The antibody Fv followed here covers a largely helical surface of a MafI family immunity protein from Cryptosporangium phraense. One side of that surface is rich in aspartate and glutamate, while the other sets aromatic side chains around a stretch of helix bearing exposed glycines.

The target sequence, which may be one domain of the protein, is: MPRFEPADVQALAHVVDSITRREGTYSFLDSVKDLARVDEPDTAIDHLAGGLLGWNLSISPDEFAIIERLCHAWDTADRIDDFAALVRPDPSTDLQP

The starting design is: VH: QVQLVQSGAEVKKPGSSVKVSCKASGGTFSRYFISWVRQAPGQGLEWMGWIIARSDYTNYAQKFQGRVIITADESSNTAYMELNSLKSEDTAVYYCAKDFRERGRGGSYRVYFGGDIWGQGTMVTVSS VL: DIVLTQTPLSLPVSLGDQASISCRSSQSDLKYFALKYLHWYLQKPGQSPKLLIYKASNRYSGVPDRFSGSGSGTDFTLKISRVEAEDLGVYFCSQASEDLRVTFGAGTKLELK

Structure prediction before any mutation:
């Protein structure tokens, strides 16, 4: 009974890569991608929230929109408020091509 | 109730290998993170690694990387820890432990990487 | 890897005393992970470890309320308000790192004077 759609795993990887490009390398972010790939979505989301809080990292509104959708798809909707509290405007949004 | 029952004590020579089993009963083994922790006589606890049973995904302590192999067999609800190239310093009691899961809202589980159910331990003695 | 430093290594008590055991984490920049992944165990002689406290301050099921955990940042404390004979043994803290590898402290032996 698969809990992951391939597109959802890719969406989480995209969010992690976006955060990495902005904030640099953190080993918890690599662990989040690994957990999602091995069908541990609730563990992956919980670890993502914990790492962002622990390093005092923010997420962009676009990243939050993807995370919110994934929380619903993965039955972790109780985590949405944790991520909502981390949202900050992306200071690089004015640099879009 | 989940219980973890380990294989019996072993006496090994230096340079050999040992494989300890940990059989789970009373639960859904495939979802567990199973850790292996050892304790040399009179010493503290030393984490060796864990496995997610259904995916065979492992995480090892740096000290044991390259010497330890942790595996799982879902059909028998059994995890295994194999330690190679044994030395006298590997004499210890070896424990398996199931990770504690706390139920979250929305039907998810929270994993905190702590052991709530432990096996009885397996004494491995390495001597010439 | 994380280093967990427990103090004291040996804690002699009389029954009925209050006891306090310290665990300090080398993981100074990750205080949320420190709380979330910090746990306490009791190992009685000849037995496997038993979980007492998870996430720094939450008592595991069946653990008496004389046990309490506290702490923030890198400094964590386990307190026993009134030591009973069944509380004697070795106490360990543990913590998972952000890449999910686990470390134990060296242990604190709670023993009678």
């Amino acid at each position: 009974m698969p809990r992951f759609e391939p597109a959802d795993v890719q969406a989480l990887a995209h969010v992690v890569d976006s955060i990495t490009r902005r904030e640099g390398t953190y080993s918890f972010l690599d662990s989040v991608k690994d957990l999602a790939r091995v069908d541990e979505p609730d563990t992956a989301i919980d670890h993502l929230a914990g790492g962002l809080l622990g390093w005092n990292l923010s997420i962009s509104p676009d990243e939050f929109a993807i995370i919110e959708r994934l929380c619903h798809a993965w039955d972790t909707a109780d985590r949405i408020d944790d991520f909502a509290a981390l949202v900050r405007p992306d200071p690089s949004t004015d640099l879009q091509p | 109730q989940v219980q973890l029952v380990q294989s019996g004590a072993e006496v090994k020579k230096p340079g050999s290998s040992v494989k300890v089993s940990c059989k789970a009963s009373g639960g859904t083994f495939s979802r567990y993170f199973i850790s292996w922790v050892r304790q040399a006589p009179g010493q503290g606890l030393e984490w060796m690694g864990w496995i997610i049973a259904r995916s065979d995904y492992t995480n090892y302590a740096q000290k044991f990387q390259g010497r330890v192999i942790i595996t799982a067999d879902e059909s028998s609800n059994t995890a295994y820890m194999e330690l190679n190239s044994l030395k006298s310093e590997d004499t210890a009691v070896y424990y398996c432990a199931k990770d504690f899961r706390e139920r979250g809202r929305g039907g998810s589980y929270r994993v905190y990487f702590g052991g709530d159910i432990w096996g009885q331990g397996t004494m491995v003695t390495v001597s010439s | 890897d994380i280093v967990l430093t427990q103090t004291p290594l040996s804690l002699p008590v009389s029954l009925g005393d209050q006891a306090s055991i310290s665990c300090r984490s080398s993981q100074s920049d990750l205080k949320y992970f420190a709380l979330k992944y910090l746990h306490w165990y009791l190992q009685k002689p000849g037995q496997s470890p038993k979980l007492l406290i998870y996430k720094a301050s939450n008592r595991y099921s069946g653990v008496p309320d004389r046990f309490s955990g506290s702490g923030s940042g890198t400094d964590f404390t386990l307190k026993i308000s009134r030591v009973e004979a069944e509380d004697l043994g070795v106490y360990f803290c543990s913590q998972a790192s952000e890449d999910l590898r686990v470390t134990f402290g060296a242990g604190t032996k709670l023993e009678l004077k």

Binder residues carry the prefix H: for the heavy chain or L: for the light chain, and target residues have none. Numbering runs sequentially along each chain and follows no antibody scheme. All structures and effects here come from computation, not from experiment.

At the outset, the heavy chain faces the acidic side. H:Arg31 pairs with Asp42, H:Arg54 pairs with Asp39 and Glu40, and H:Tyr57 lies against Asp34 and Val38. The light chain covers Phe28, His47, Gly50 and Trp55, and reaches Asp46. Each round alters the working design, meaning the best one so far, and is judged against it.

Round 1 tries H:I52P + H:G107L, and binding is expected to decrease. In CDR-H2, H:Pro52 rests against Glu40 as the isoleucine did. In CDR-H3, H:Leu107 reaches Asp78 where glycine had no steady contact, and H:Arg110 and H:Tyr112 gain polar links to Asp46. These gains do not explain the decline. Both replacements restrict the backbone, which may be the cost, but their effects cannot be separated.

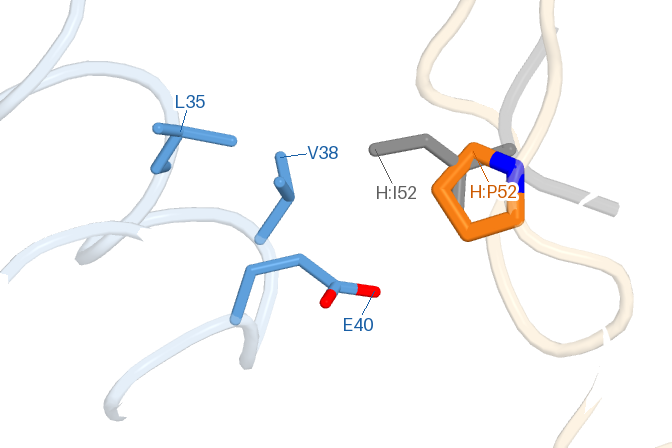
H:I52P is shown with Leu35, Val38 and Glu40, with the old side chain gray, the new one orange and target residues blue, as in all the close-ups. Each close-up shows one of several predicted models, with close polar atoms joined by dashes; the text counts only contacts that most of the models share.

In the H:F33R variant of round 2, predicted recognition of the target is poorer. The CDR-H1 phenylalanine lies against Glu40, whereas arginine only grazes Glu40 and Thr43. New contacts form elsewhere, but L:Lys36 loses its salt bridge to Asp46. An acidic neighbor does not guarantee arginine a partner, and the ring's close fit is probably worth more here.

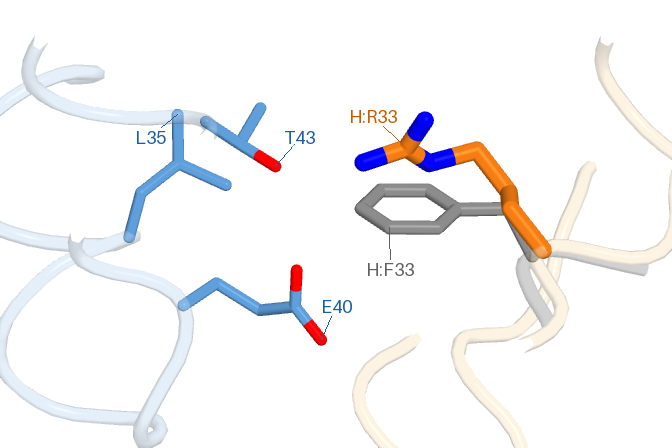
H:F33R is shown near Leu35, Glu40 and Thr43.

When H:F33P + H:R105K is introduced in round 3, modelled binding declines. H:Pro33 has no steady hold on the target, while H:Lys105 in CDR-H3 settles against Asp78, which the arginine only brushed. H:Arg110 also gains a salt bridge to Asp46. Losing the ring against Glu40 would fit the previous result, although the lysine may share the blame.

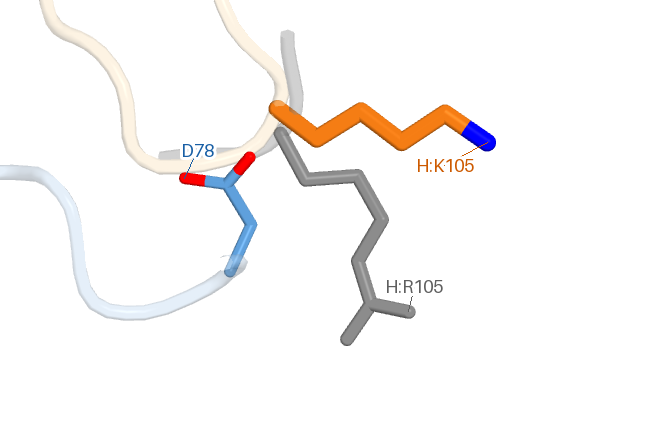
H:R105K is shown beside Asp78.

With H:R110Y + L:K36Q in round 4, binding is expected to stay level. H:Arg110 in CDR-H3 hardly reaches Asp46, whereas tyrosine spreads over Asp46, Thr76, Asp78 and Arg79. In CDR-L1, glutamine trades the lysine's salt bridge to Asp46 and its like-charge encounter with Arg79 for hydrogen bonds to both. Gains and losses may cancel, and the starting design remains the working design.

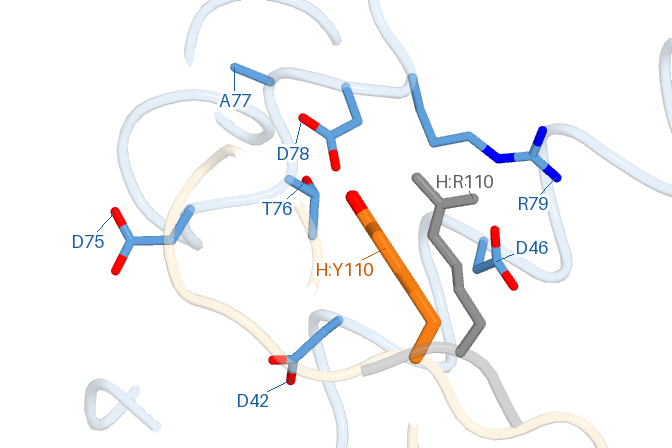
H:R110Y is shown among Asp42, Asp46 and the stretch from Asp75 to Arg79.

Round 5 brings H:S108R, and predicted recognition is better. The CDR-H3 serine scarcely meets Asp42, but the long arginine lies along Pro41 and Asp42. H:Arg110 now rests on Asp42 and Asp46, and the H:Val111 backbone hydrogen-bonds to Thr43, though H:Ile52 leaves Glu40. The benefit plausibly comes from seating the whole loop more closely. This replacement enters the working design.

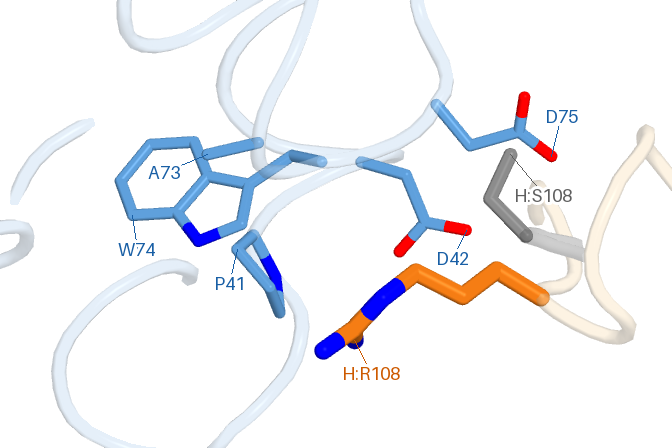
H:S108R is shown with Pro41, Asp42, Ala73, Trp74 and Asp75, with the old binder laid onto the new pose.

When round 6 introduces L:D99H + L:L100S, predicted binding declines sharply. In CDR-L3, L:Asp99 only skims Ser27 and Ser31, but L:Leu100 nestles against Ser31, Leu35 and His47. The variant cannot be placed reliably on the target, so there are no new contacts to interpret. Removing the leucine's nonpolar bulk is a likely cause, though this pair cannot establish it.

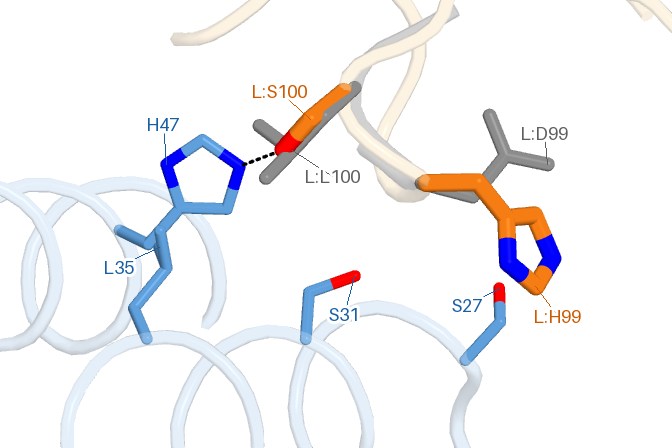
L:D99H + L:L100S is shown with Ser27, Ser31, Leu35 and His47.

Once H:A53P is made in round 7, binding is expected to be about the same. Neither alanine nor proline at this CDR-H2 position makes steady contact with the target. The loop seems to accept the more rigid residue without profiting from it, and alanine stays.

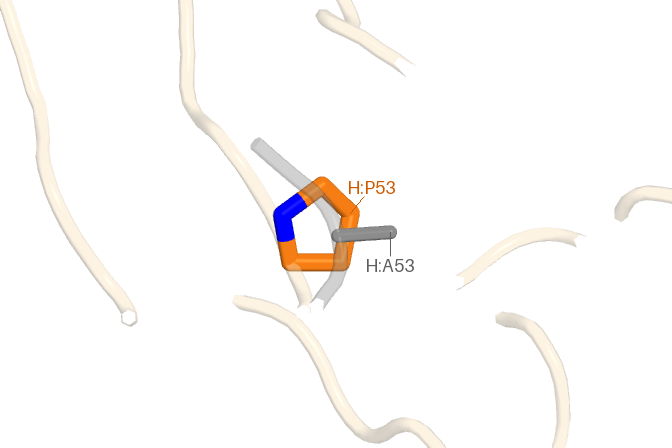
H:A53P is shown with no target residue close enough to draw.

In round 8, the H:G106E variant leaves predicted recognition intact. The CDR-H3 glycine hydrogen-bonds to Asp75 through its backbone, whereas glutamate has no lasting contact. H:Arg108 moves against Asp75 and H:Arg110 leaves Asp42. The loop apparently rearranges enough to absorb the change, which is not kept.

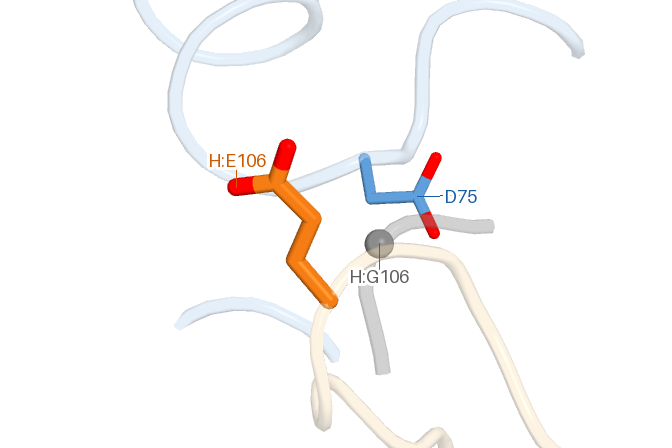
H:G106E is shown near Asp75.

When L:L100Y is introduced in round 9, modelled binding falls steeply. No dependable arrangement of the complex emerges once the leucine against Ser31, Leu35 and His47 is replaced. This time the position is tested alone. Together with round 6, the result suggests a snug site that suits leucine, with tyrosine too bulky and serine perhaps too small and polar.

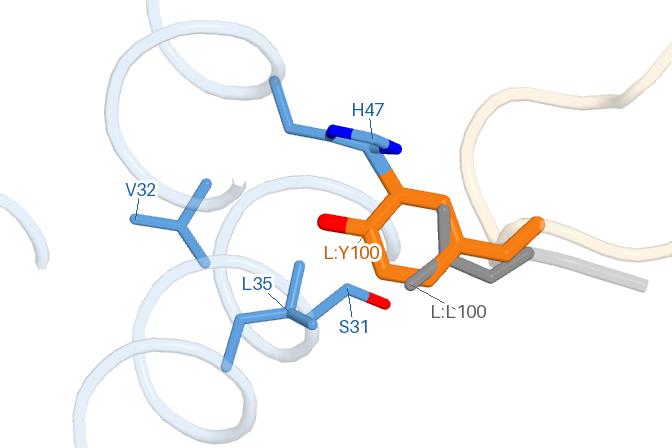
L:L100Y is shown with Ser31, Val32, Leu35 and His47.

With L:K36M in round 10, binding is expected to increase. Lysine forms a salt bridge and a hydrogen bond with Asp46, but it also sits close to the positive Arg79. Methionine keeps only the packing against Asp46, and L:Glu98 elsewhere loses its packing on Trp55. Shedding the repulsion, and the cost of stripping water from a charge, may outweigh the lost bonds. Glutamine was also neutral, but its partner replacement in round 4 clouds that comparison. The methionine is carried forward.

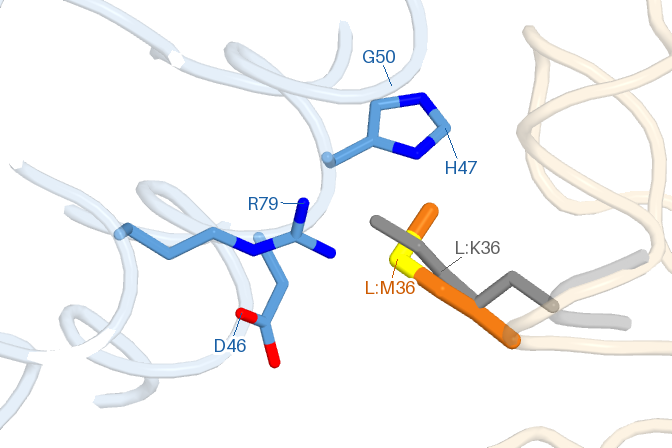
L:K36M is shown with Asp46, His47, Gly50 and Arg79.

Round 11 tests H:R110S, and predicted recognition is poorer. By now H:Arg110 lies on Asp42 and forms salt bridges to Asp46 and Asp78, despite the nearby Arg79. Serine makes no steady contact, and the binder shifts. New hydrogen bonds appear, but H:Arg108 leaves Asp42 and H:Val111 loses its bond to Thr43. Position 110 seems to help hold its neighbors on the target.

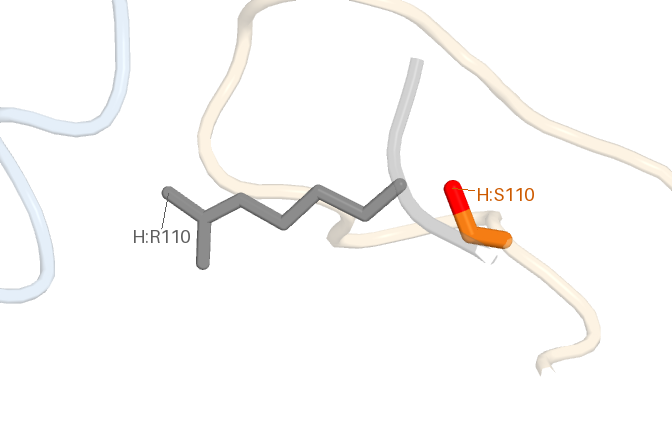
H:R110S is shown with the old binder laid onto the new pose and no target residue near enough to draw.

When H:R108W + L:E98L is introduced in round 12, predicted binding drops by a large margin. H:Arg108, which in the working design lies against Phe4, Asp42 and Trp74 and near Arg3, gives way to a tryptophan touching only Arg3. In CDR-L3, leucine keeps contact with Phe28 and the backbone bond to His47, and it packs against Trp55. However, the glutamate's hydrogen bond to Trp55 and its backbone bond to Ser31 are gone. Either set of losses could be responsible.

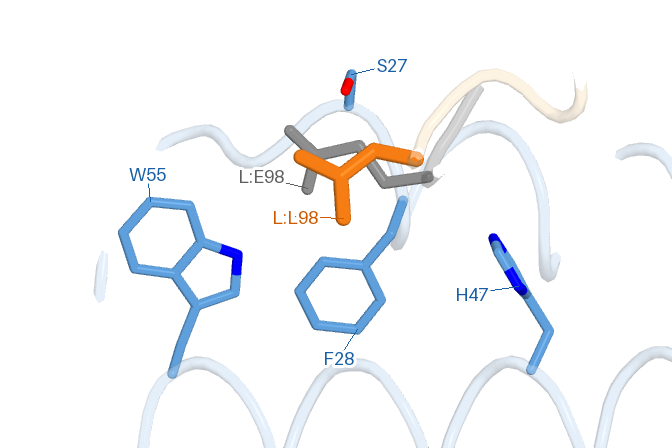
L:E98L is shown with Ser27, Phe28, His47 and Trp55.

With H:Y57F + H:R110P in round 13, binding is expected to stay level. In CDR-H2, phenylalanine still covers Asp34 and Val38, without the hydroxyl's bond to Asp34. H:Pro110 gives up the salt bridges but stays on Asp42, and the H:Tyr109 backbone gains a bond to that residue. Keeping the loop seated may therefore matter more than charge at position 110. Neither replacement is adopted.

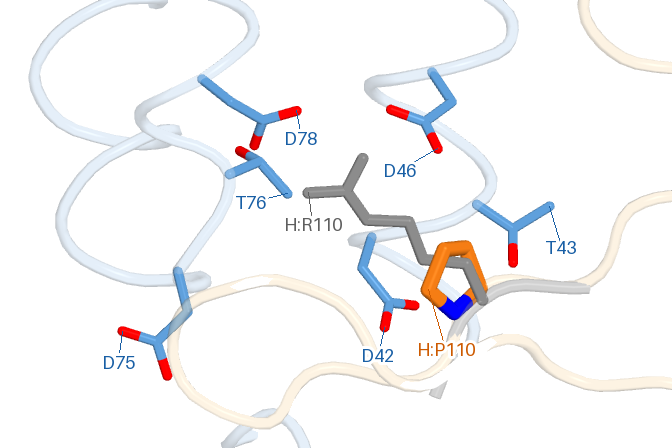
H:R110P is shown with Asp42, Thr43, Asp46, Asp75, Thr76 and Asp78.

In the H:R110L variant of round 14, modelled recognition is poorer. Leucine loses the arginine's salt bridges and its contact with Asp42, and only brushes Asp46. As with serine, H:Arg108 comes off Asp42 and H:Val111 loses its bond to Thr43. Tyrosine and proline both lay against the target, which may be why they were tolerated, although each came with another replacement.

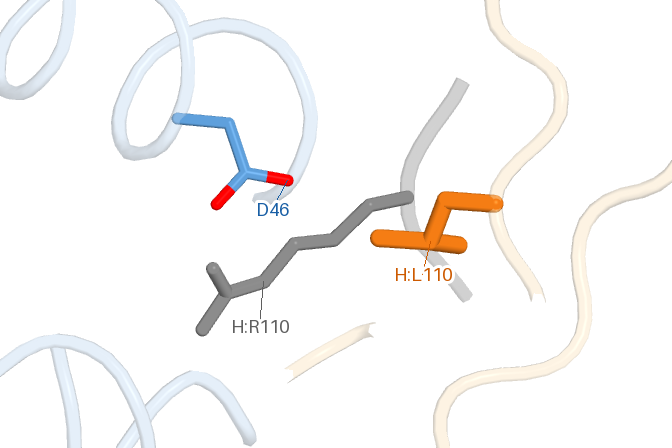
H:R110L is shown near Asp46, with the old binder laid onto the new pose.

When round 15 introduces H:R108S + H:Y112T, predicted binding improves. The restored serine gives up Phe4 and Trp74 but avoids the like charge of Arg3. It now hydrogen-bonds to Asp42 and pairs backbone to backbone with Asp75. H:Thr112 makes no steady contact, where tyrosine just grazed Asp46. H:Gly106 gains a backbone bond to Asp78 and H:Arg110 meets Thr43, while H:Arg31 loses a salt bridge to Asp39.

Serine at 108 was less favorable than arginine in round 5, so its surroundings appear to matter. A smaller residue at 112 may let CDR-H3 settle differently, but that replacement is not tested alone. Both pass into the working design.

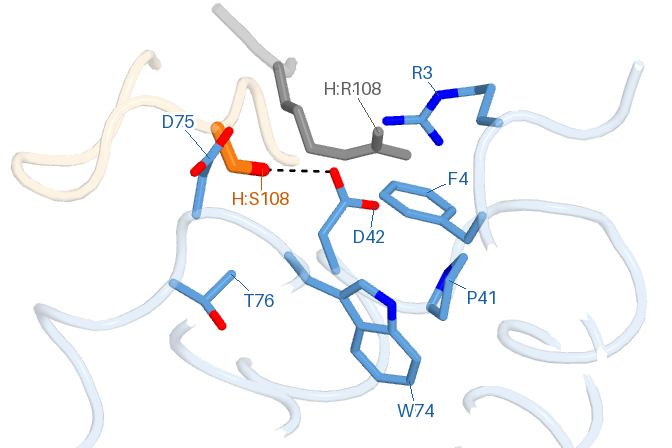
H:R108S is shown with Arg3, Phe4, Pro41, Asp42, Trp74, Asp75 and Thr76.

With H:Y57Q + L:S97D in round 16, binding is expected to remain about level. Glutamine keeps contact with Val38 but lets go of Asp34, and L:Asp97 in CDR-L3 only skims His47, as serine did. L:Asp99 gains a hydrogen bond to Ser27, while H:Gly106 and H:Ser108 lose theirs. As in round 13, the bond to Asp34 looks dispensable. The working design is unchanged.

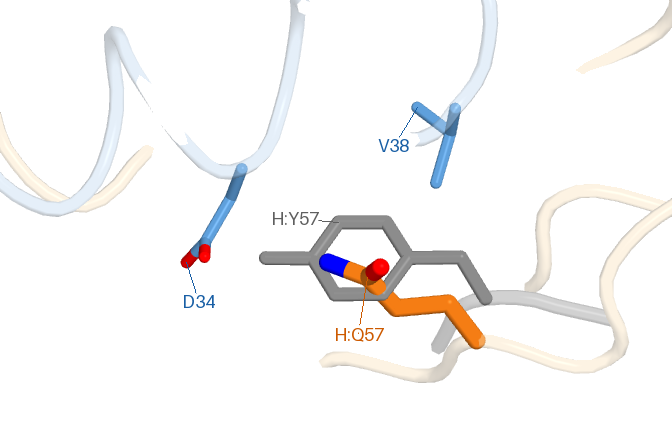
H:Y57Q is shown with Asp34 and Val38.

In round 17, predicted recognition by the L:Y32F variant is intact. Both CDR-L1 rings lie over Gly50, Leu53 and Gly54, and a few hydrogen bonds shift elsewhere. Glycines leave a helix surface open to a flat ring, so the hydroxyl probably adds little. Tyrosine is retained.

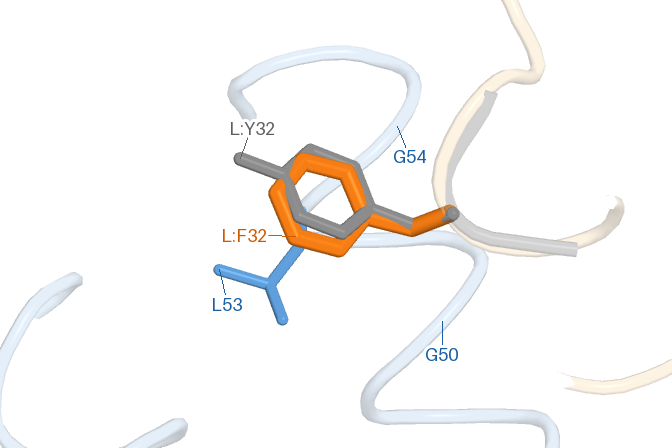
L:Y32F is shown with Gly50, Leu53 and Gly54.

The best design overall is the one from round 15: VH: QVQLVQSGAEVKKPGSSVKVSCKASGGTFSRYFISWVRQAPGQGLEWMGWIIARSDYTNYAQKFQGRVIITADESSNTAYMELNSLKSEDTAVYYCAKDFRERGRGGSYRVTFGGDIWGQGTMVTVSS VL: DIVLTQTPLSLPVSLGDQASISCRSSQSDLKYFALMYLHWYLQKPGQSPKLLIYKASNRYSGVPDRFSGSGSGTDFTLKISRVEAEDLGVYFCSQASEDLRVTFGAGTKLELK

Because position 108 returns to serine, it differs from the start only by H:Y112T + L:K36M. Its predicted binding is far better than that of the starting design, and its interface is modelled with confidence.

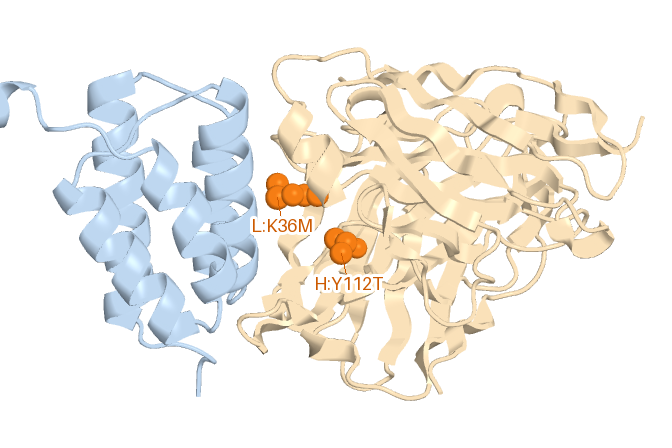
The whole final complex is shown with the target pale blue, the binder pale orange and the side chains that differ from the start as orange spheres.

On the light chain, the predictions favor leucine at L:100, fitted against Ser31, Leu35 and His47, and an uncharged methionine at L:36, where Asp46 lies close to Arg79. Either tyrosine or phenylalanine serves at L:32 over the glycines, alongside the untested L:Phe33 and L:Tyr37. L:Glu98, with its hydrogen bond to Trp55, is best kept, although the evidence comes from a paired replacement.

On the heavy chain, they favor phenylalanine at H:33 against Glu40 and a CDR-H3 seated along Asp42, Thr43, Asp46, Asp75 and Asp78. Arginine at H:110 spans much of that patch, and serine at H:108 does well when H:112 is threonine. H:57 accepts several side chains that maintain contact with Val38. The changes to avoid are a much larger or smaller residue at L:100, loss of the ring at H:33, and residues at H:110 that lose touch with the target. Even on this acidic surface, positive charge is favored only in some places, since it needs a reachable partner and may be offset by Arg3 or Arg79.